The target was the YlmC/YmxH family sporulation protein from Paenisporosarcina.

Target sequence: MKFTDIQQKEFIEASDGRMLGFVNDARISKENGTIESFFLAEPKKMLELFSGNRPTIVIRLSDIKVIGKDVVIVQSRGSEQG

Starting antibody Fv, numbered sequentially along each chain: VH: QVQLQESGPGLVKPSETLSLTCTVSGGSDDDDYYFWGWIRQPPGKGLEWIGSILDEDLILYNPSLKSRVTISVDTSKNQFSLKMNSMTAADTAVYYCARITFNFKRIGSRHGHIYTDYWGQGTLVTVSS VL: QSALTQPPSVSGAPGQRVAISCTGSSADVIMEYSVHWYQQLPRTAPKLLIYGNDIRPSGVPDRFSGSQSGTSASLVITGLQPEDEADYFCQSLDRREGAHVFGTGTKVTVL

The predicted pose of the binder on its target:
Amino acid sequence: MKFTDIQQKEFIEASDGRMLGFVNDARISKENGTIESFFLAEPKKMLELFSGNRPTIVIRLSDIKVIGKDVVIVQSRGSEQG
Amino acid sequence: QVQLQESGPGLVKPSETLSLTCTVSGGSDDDDYYFWGWIRQPPGKGLEWIGSILDEDLILYNPSLKSRVTISVDTSKNQFSLKMNSMTAADTAVYYCARITFNFKRIGSRHGHIYTDYWGQGTLVTVSS
Amino acid sequence: QSALTQPPSVSGAPGQRVAISCTGSSADVIMEYSVHWYQQLPRTAPKLLIYGNDIRPSGVPDRFSGSQSGTSASLVITGLQPEDEADYFCQSLDRREGAHVFGTGTKVTVL
Repeated sequence: MKFTDIQQKEFIEASDGRMLGFVNDARISKENGTIESFFLAEPKKMLELFSGNRPTIVIRLSDIKVIGKDVVIVQSRGSEQG
Repeated sequence: QVQLQESGPGLVKPSETLSLTCTVSGGSDDDDYYFWGWIRQPPGKGLEWIGSILDEDLILYNPSLKSRVTISVDTSKNQFSLKMNSMTAADTAVYYCARITFNFKRIGSRHGHIYTDYWGQGTLVTVSS
Repeated sequence: QSALTQPPSVSGAPGQRVAISCTGSSADVIMEYSVHWYQQLPRTAPKLLIYGNDIRPSGVPDRFSGSQSGTSASLVITGLQPEDEADYFCQSLDRREGAHVFGTGTKVTVL
């Protein structure tokens, strides 16, 4: 799977169906070069000119439960920082 | 056309474990995502969601019941199951299996719609000695 | 601590209009998530009646309609028929726990 393939899939929270957005960046481990997490942005709101103060949604690879054709279903531990 | 049928014992002794199975027939797993759920209704009372399963890696539980509930799926048999430990008289209810639709492809909503589109007939489980 | 409160009962004569309210205990229950409605005829399983606040599935008569405003949702039945005598439940989500929550239920009686 290419990074551009996953960028075209909408991330969905399993517990409440919230549309979390699409991958626009990733965190890579300096130690081993693996992807640790994805950063999500909503498609239309990336074009907003005012502030970048909106919280960026971060999804760790362990949060990903289903990679489907059009969606990625995640189960995060709510909004908790763990 | 999806059909859901509960099976299992109708009588459980206090402190014992309830075990129910739901057999799914009809329908297809096309592009939509369906969770398979359990919902209960004490006689003459309202409905309580117990939990839902997409697959063995994605299971959602009602937090009030999570400590004593296990939901599992057997795709080779088109079945999913409920186990509920430490049954008491308060757990006497009709137990429904259900298909829960996650409809998130559409419409100006900021959240997908999550609703139950098919229900089993229900099976009464009585907790009594 | 019911998250969704409904009147215990409403009644109307055939042909009349009845409305069933579904009120969230907080804004987190209804304002953020859509409300769905189920009809439960006597001694039967519930059946989906309305989803997404106001969308009727195929086969549901247009005399059933739903709406949402603020912390409250409403199911309206116009042209009330004897076969509409049933229990009606609303359903939504609890934002913090991601739990499905059902309303307390409303018995509709046709006079």

All structures and outcomes here were computed rather than measured, by predicting each complex and scoring its interface.

## Trial 1: heavy-chain L58D and K105H

Heavy-chain L58D and K105H together ranked far worse than the starting design, which remained the parent. In CDR-H2, L58 had rested against target A14, K65 and Q75, while K105 in CDR-H3 only grazed target D70. The variant could not be placed reliably, but putting a charge where leucine had made nonpolar contacts was a plausible cause.

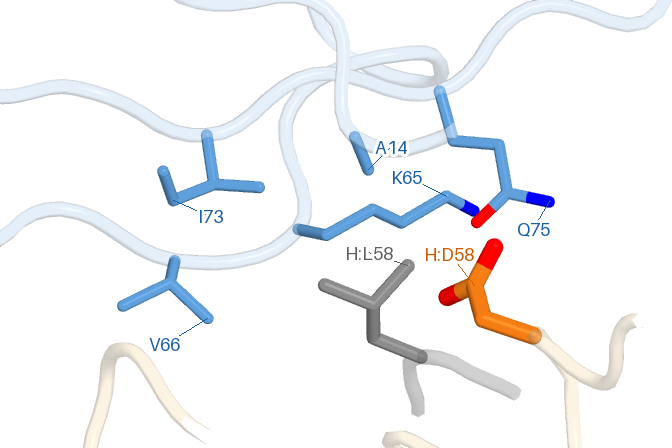
Heavy-chain L58D, with the old side chain in gray, the new one in orange, and target residues including A14, K65 and Q75 in blue. These views use one predicted model apiece and draw its polar contacts as dashes; only those that persist from model to model count as bonds in the text.

## Trial 2: heavy-chain L58F

Heavy-chain L58F was inferior by the score and was dropped. Its pose was too uncertain to assign contacts. Phenylalanine preserved the hydrophobic character of leucine, so its larger, rigid ring may have been a poor fit beside target A14, K65 and Q75.

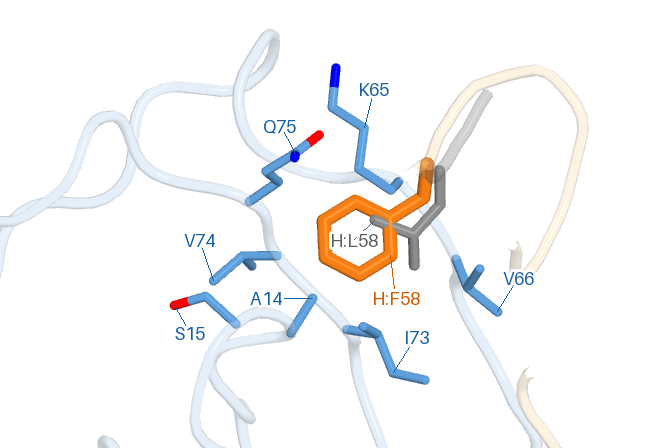
Heavy-chain L58F, overlaid on the parent's pose near target A14, K65 and Q75.

## Trial 3: heavy-chain L58N and H111E

Combining heavy-chain L58N and H111E was predicted to be very harmful, and the parent was retained. Asparagine made position 58 polar at roughly the same size, and glutamate replaced a CDR-H3 histidine that had lain against target R18. Glutamate can pair with arginine, but no dependable pose emerged to support such a pairing or to apportion the loss.

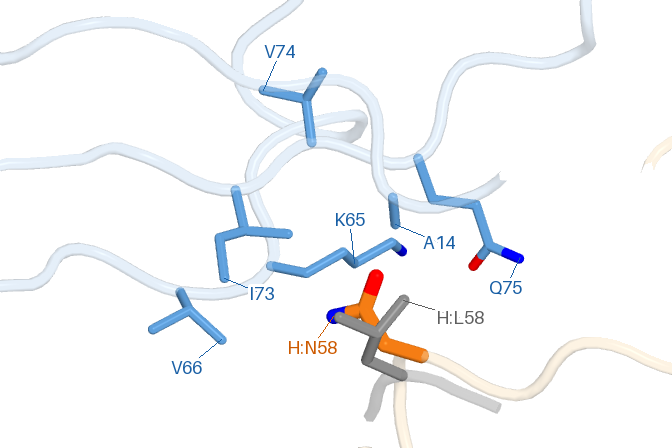
Heavy-chain L58N, overlaid on the parent's pose beside target A14, K65 and Q75.

## Trial 4: heavy-chain D31Q and L54T

Heavy-chain D31Q with L54T ranked about level with the parent and was not adopted. Position 31 in CDR-H1 lost a marginal contact with target K69, and the shorter T54 in CDR-H2 only brushed target V66, against which leucine had packed. New contacts may have compensated: heavy-chain E56, F102 and H111 met target V66, I73 and G17, respectively.

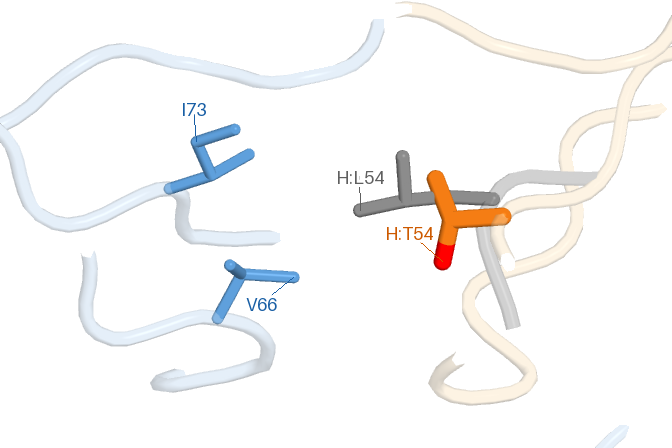
Heavy-chain L54T with target V66 and I73.

## Trial 5: light-chain Y33W and L93F

Light-chain Y33W and L93F were predicted to be harmless, but offered no advantage and were not kept. Both positions, in CDR-L1 and CDR-L3, still lay against target D16. Y33 had hydrogen-bonded to that residue, and W33 bonded to its backbone. Light-chain H100 gained a hydrogen bond to the backbone of target S15. This target loop apparently had room for larger rings.

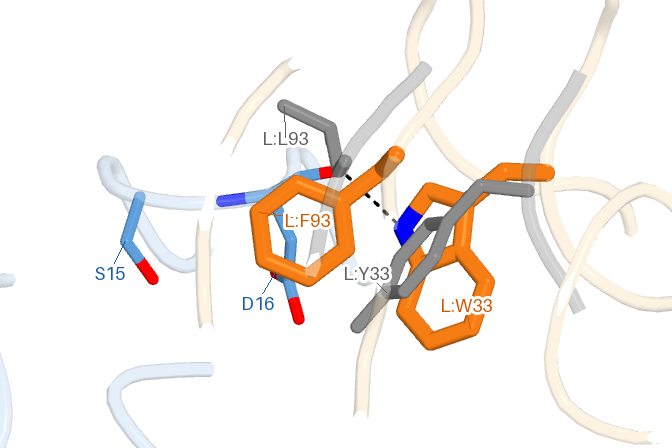
Light-chain Y33W and L93F with target S15 and D16.

## Trial 6: heavy-chain F104Y and light-chain I30R

The variant with heavy-chain F104Y and light-chain I30R ranked better and became the parent. In CDR-H3, Y104 added a hydroxyl while preserving the ring's contact with the hydrophobic target strand residues I12 and V71. Light-chain position 30 made no stable contact before or after.

Elsewhere, heavy-chain F102 and H111 gained packing against target I73 and D16, respectively, although heavy-chain R110 approached the similarly charged target R18. Closer seating of CDR-H3 may have explained the gain, but neither replacement could be credited alone.

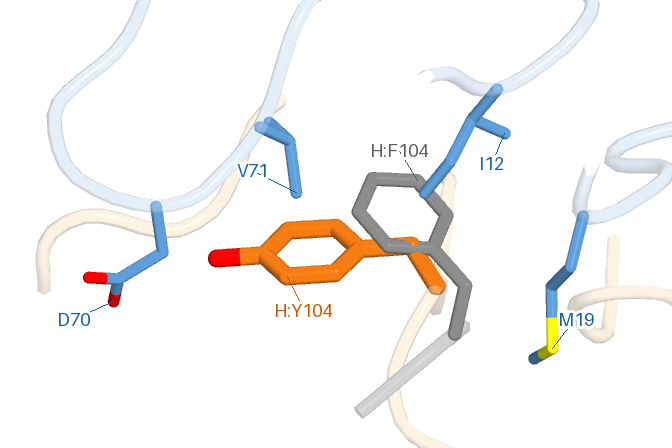
Heavy-chain F104Y with target I12, M19, D70 and V71.

## Trial 7: heavy-chain D57Q and light-chain L93K

Heavy-chain D57Q with light-chain L93K was far inferior by the score and was discarded. D57 had only skimmed target K65 and Q75, whereas L93 had packed against target D16. Lysine might have been expected to complement that aspartate, but the variant had no reliable pose. Either a partly buried lysine or the loss of negative charge near target K65 could have contributed.

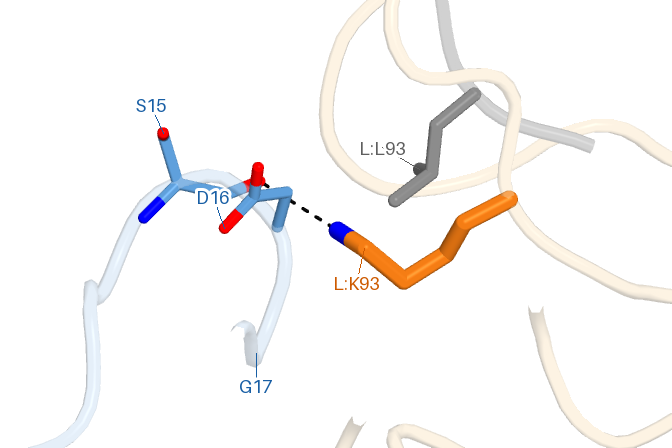
Light-chain L93K with target S15, D16 and G17.

## Trial 8: heavy-chain I59F

Heavy-chain I59F, in CDR-H2, ranked worse and was not retained. Isoleucine had scarcely reached target Q75, while F59 formed backbone hydrogen bonds to target Q75 and S79. Heavy-chain K66 also met target S79, and light-chain R95 gained a backbone hydrogen bond to target R77. These added contacts did not explain the decline.

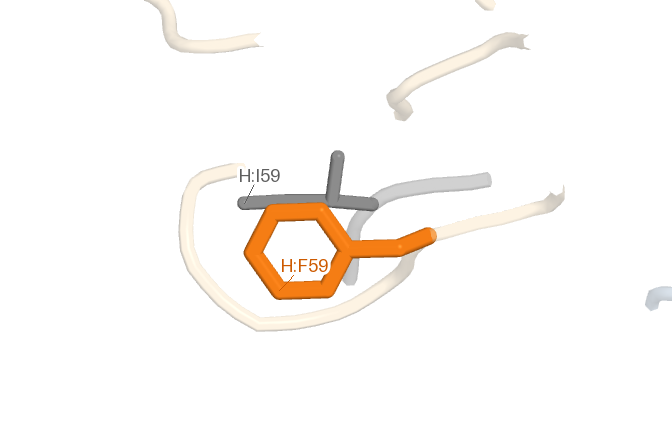
Heavy-chain I59F, with no target residue near enough to be drawn.

## Trial 9: heavy-chain Y33I and R110G

Heavy-chain Y33I and R110G were jointly predicted to be harmful, leaving the parent in place. The CDR-H1 tyrosine had spanned target V66, V71 and I73, but isoleucine reached only I73. G110 removed the positive charge near target R18 and kept the backbone hydrogen bond with target M19. Reduced hydrophobic coverage, or greater flexibility in CDR-H3, may have outweighed any electrostatic relief.

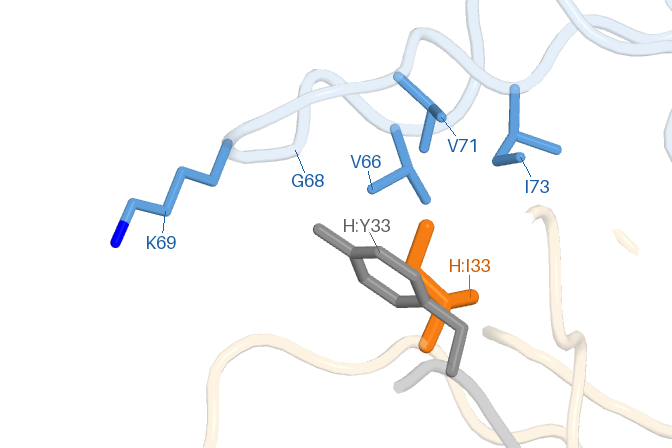
Heavy-chain Y33I with target residues including V66, V71 and I73.

## Trial 10: heavy-chain H111F and G112A

Heavy-chain H111F with G112A was superior by the score, and both were carried forward. F111 retained the histidine's packing against target G17 and R18 but not D16. A112 preserved the backbone-to-backbone hydrogen bond with target G17 and now also packed against it, plausibly because a target glycine leaves room for a methyl group. Heavy-chain Y104 additionally gained packing and a hydrogen bond with target D70.

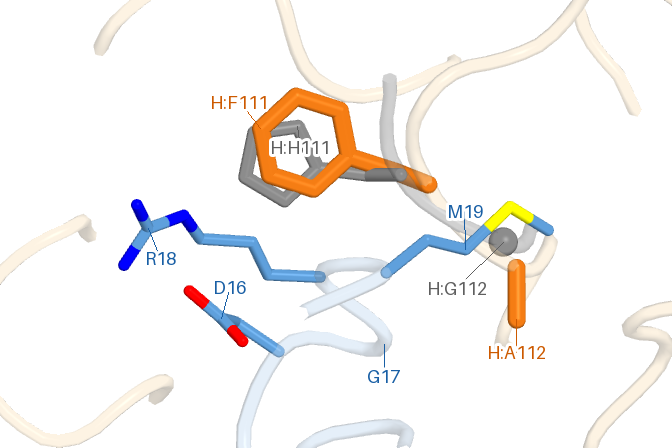
Heavy-chain H111F and G112A with target D16, G17, R18 and M19.

## Trial 11: heavy-chain A112E and light-chain E97A

With heavy-chain A112E and light-chain E97A, the design ranked far worse and was set aside. E112 lay against target D16 and G17 but lost the backbone hydrogen bond to G17. The bond between heavy-chain R110 and target M19 also disappeared, as did the contacts of heavy-chain Y104 with target D70.

Light-chain position 97 gave up only a faint contact with target S15. The likelier cause, though not isolated, was therefore a bulky acid beside target D16 unsettling CDR-H3.

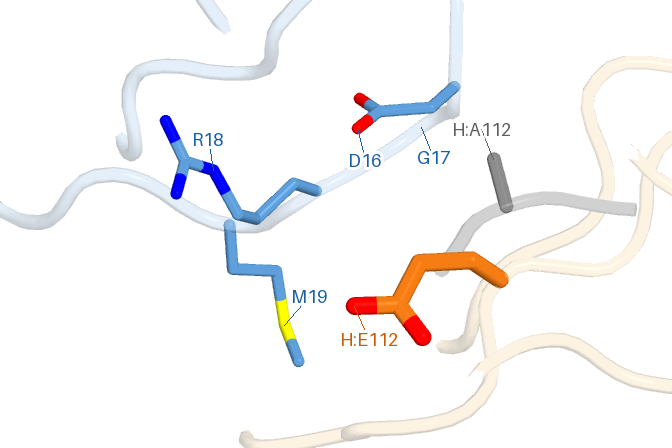
Heavy-chain A112E with target D16, G17, R18 and M19.

## Trial 12: heavy-chain F111H

The reversion F111H in the heavy chain was predicted to be harmless, ranking about the same, and the parent kept F111. Either ring rested against target G17 and R18. Because A112 was still present, the comparison suggested that G112A had supplied most of the gain in trial 10.

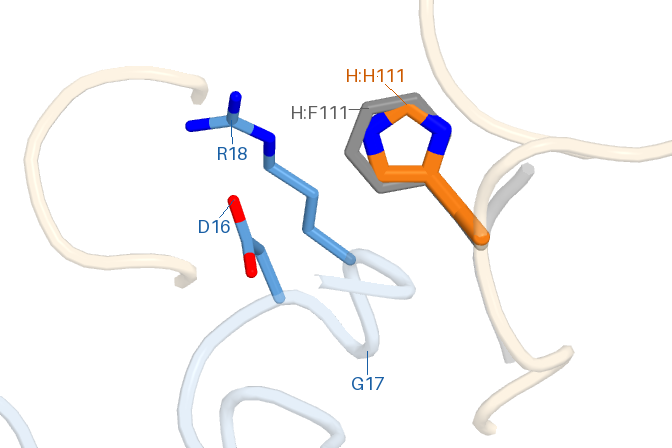
Heavy-chain F111H with target D16, G17 and R18.

## Trial 13: heavy-chain L54V and L60V

Heavy-chain L54V plus L60V proved far inferior by the score, and neither was kept. V54 lost the leucine's contact with target V66, while V60 no longer packed against target S15 and only grazed Q75. The hydrogen bond from heavy-chain Y104 to target D70 was also lost.

Valine was probably too short for these CDR-H2 contacts. The tolerance of L54T in trial 4 pointed toward position 60, although the parent and accompanying replacement had differed.

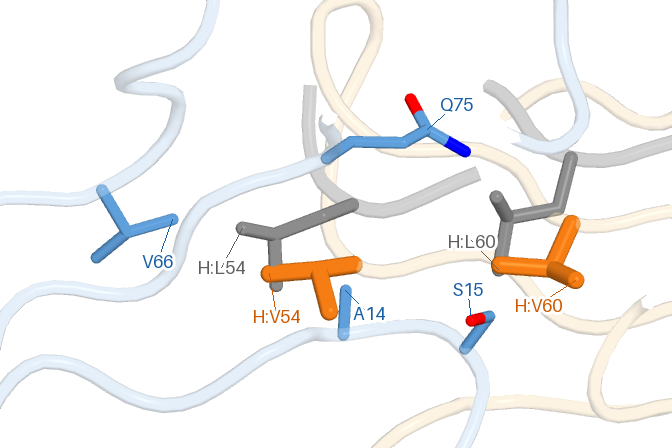
Heavy-chain L54V and L60V with target A14, S15, V66 and Q75.

## Trial 14: light-chain L93I

Light-chain L93I was predicted to be helpful and entered the parent. Isoleucine packed against target D16 as leucine had, and heavy-chain L60 gained contact with target A14. With size and hydrophobicity essentially unchanged, the shifted branch point may have let this target loop settle more closely between the antibody chains.

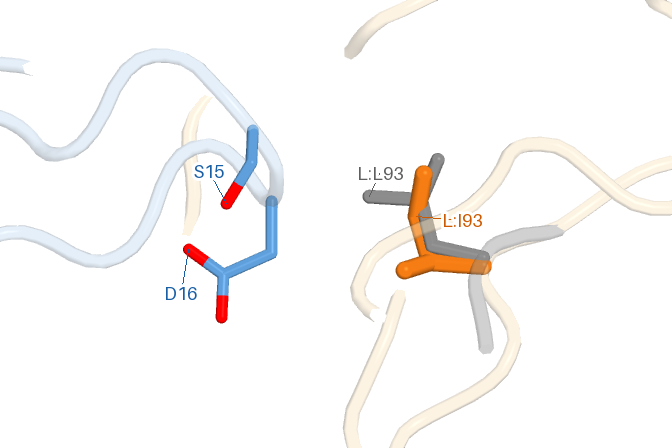
Light-chain L93I near target S15 and D16, with the earlier binder overlaid on the variant's pose.

## Trial 15: heavy-chain L58V

Heavy-chain L58V ranked worse, so leucine stayed. Valine retained contact with target K65 but lost A14 and Q75, and heavy-chain L60 also withdrew from target A14. Together with the aspartate, asparagine and phenylalanine variants, this suggested that the site favored the reach and shape of leucine as well as its nonpolar character.

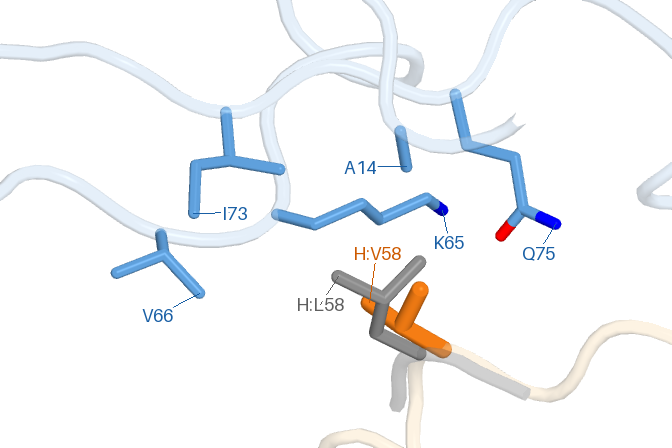
Heavy-chain L58V with target residues including A14, K65 and Q75.

## Trial 16: heavy-chain H113D

Heavy-chain H113D was neutral by the score and was not adopted. Neither side chain engaged the target consistently, which probably explained why a charge was tolerated here in CDR-H3. Heavy-chain L54 regained packing against target V66 without lifting the ranking.

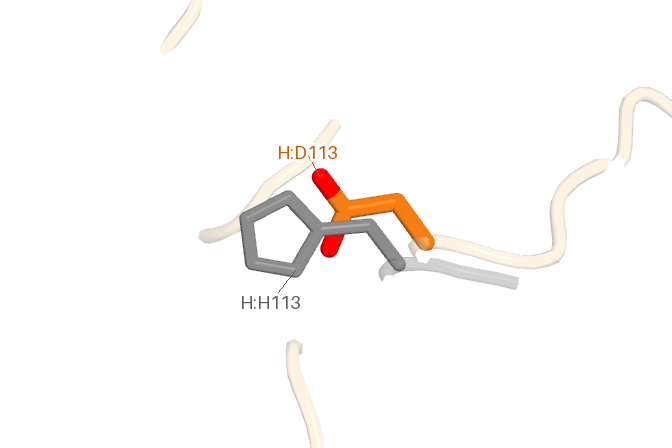
Heavy-chain H113D, with no target residue close enough to be shown.

## Trial 17: heavy-chain N103S and light-chain M31L

Heavy-chain N103S with light-chain M31L left the ranking essentially unchanged, and the parent stood. Neither position, in CDR-H3 and CDR-L1 respectively, held a persistent target contact before or after. A salt bridge appeared between heavy-chain K105 and target D70 but brought no evident net benefit.

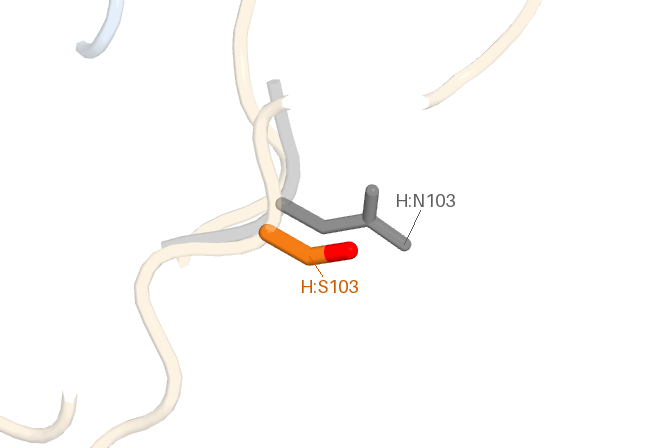
Heavy-chain N103S, with no target residue near enough to appear.

## The final design and the target's preferences

The best design came from trial 14 and ranked far better than the start. It carried heavy-chain F104Y, H111F and G112A and light-chain I30R and L93I. Its interface was predicted with moderate confidence.

Final sequence: VH: QVQLQESGPGLVKPSETLSLTCTVSGGSDDDDYYFWGWIRQPPGKGLEWIGSILDEDLILYNPSLKSRVTISVDTSKNQFSLKMNSMTAADTAVYYCARITFNYKRIGSRFAHIYTDYWGQGTLVTVSS VL: QSALTQPPSVSGAPGQRVAISCTGSSADVRMEYSVHWYQQLPRTAPKLLIYGNDIRPSGVPDRFSGSQSGTSASLVITGLQPEDEADYFCQSIDRREGAHVFGTGTKVTVL

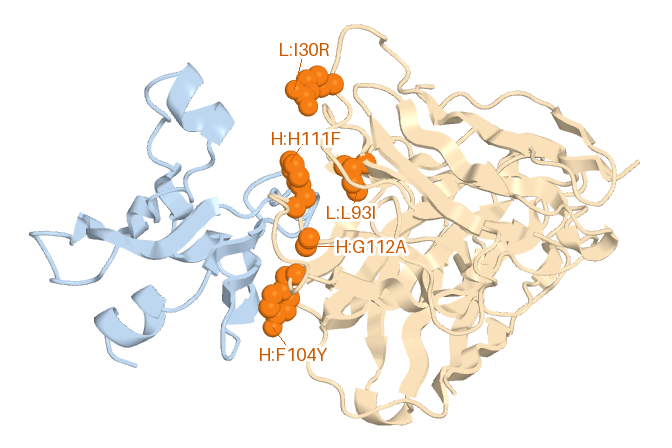
The final complex, with the target in pale blue, the binder in pale orange, and side chains that differ from the start as orange spheres.

The predictions favored aromatic cover for the target's hydrophobic strand residues I12, V66, V71 and I73, supplied by heavy-chain Y33, F102 and Y104, with Y104 also hydrogen-bonding to target D70. Around target A14, S15, K65 and Q75, they favored leucine at heavy-chain position 58 and, less certainly, at position 60.

Along the target loop from D16 to M19, the preferred arrangement kept backbone hydrogen bonds from heavy-chain positions 110 and 112, with a small alanine at 112 and either histidine or phenylalanine at 111. Target D16 was enclosed by heavy-chain I114, a hydrogen-bonding aromatic at light-chain position 33, and a nonpolar side chain at light-chain position 93, where isoleucine ranked best.

The predictions disfavored every tested departure from heavy-chain L58. On the weaker evidence of paired replacements, they also argued against shortening heavy-chain Y33 or L60, and against glutamate at heavy-chain position 112 or lysine at light-chain position 93. Overall, they favored small refinements of fit that preserved backbone pairing, while an extra hydrogen bond or salt bridge did not reliably improve a design.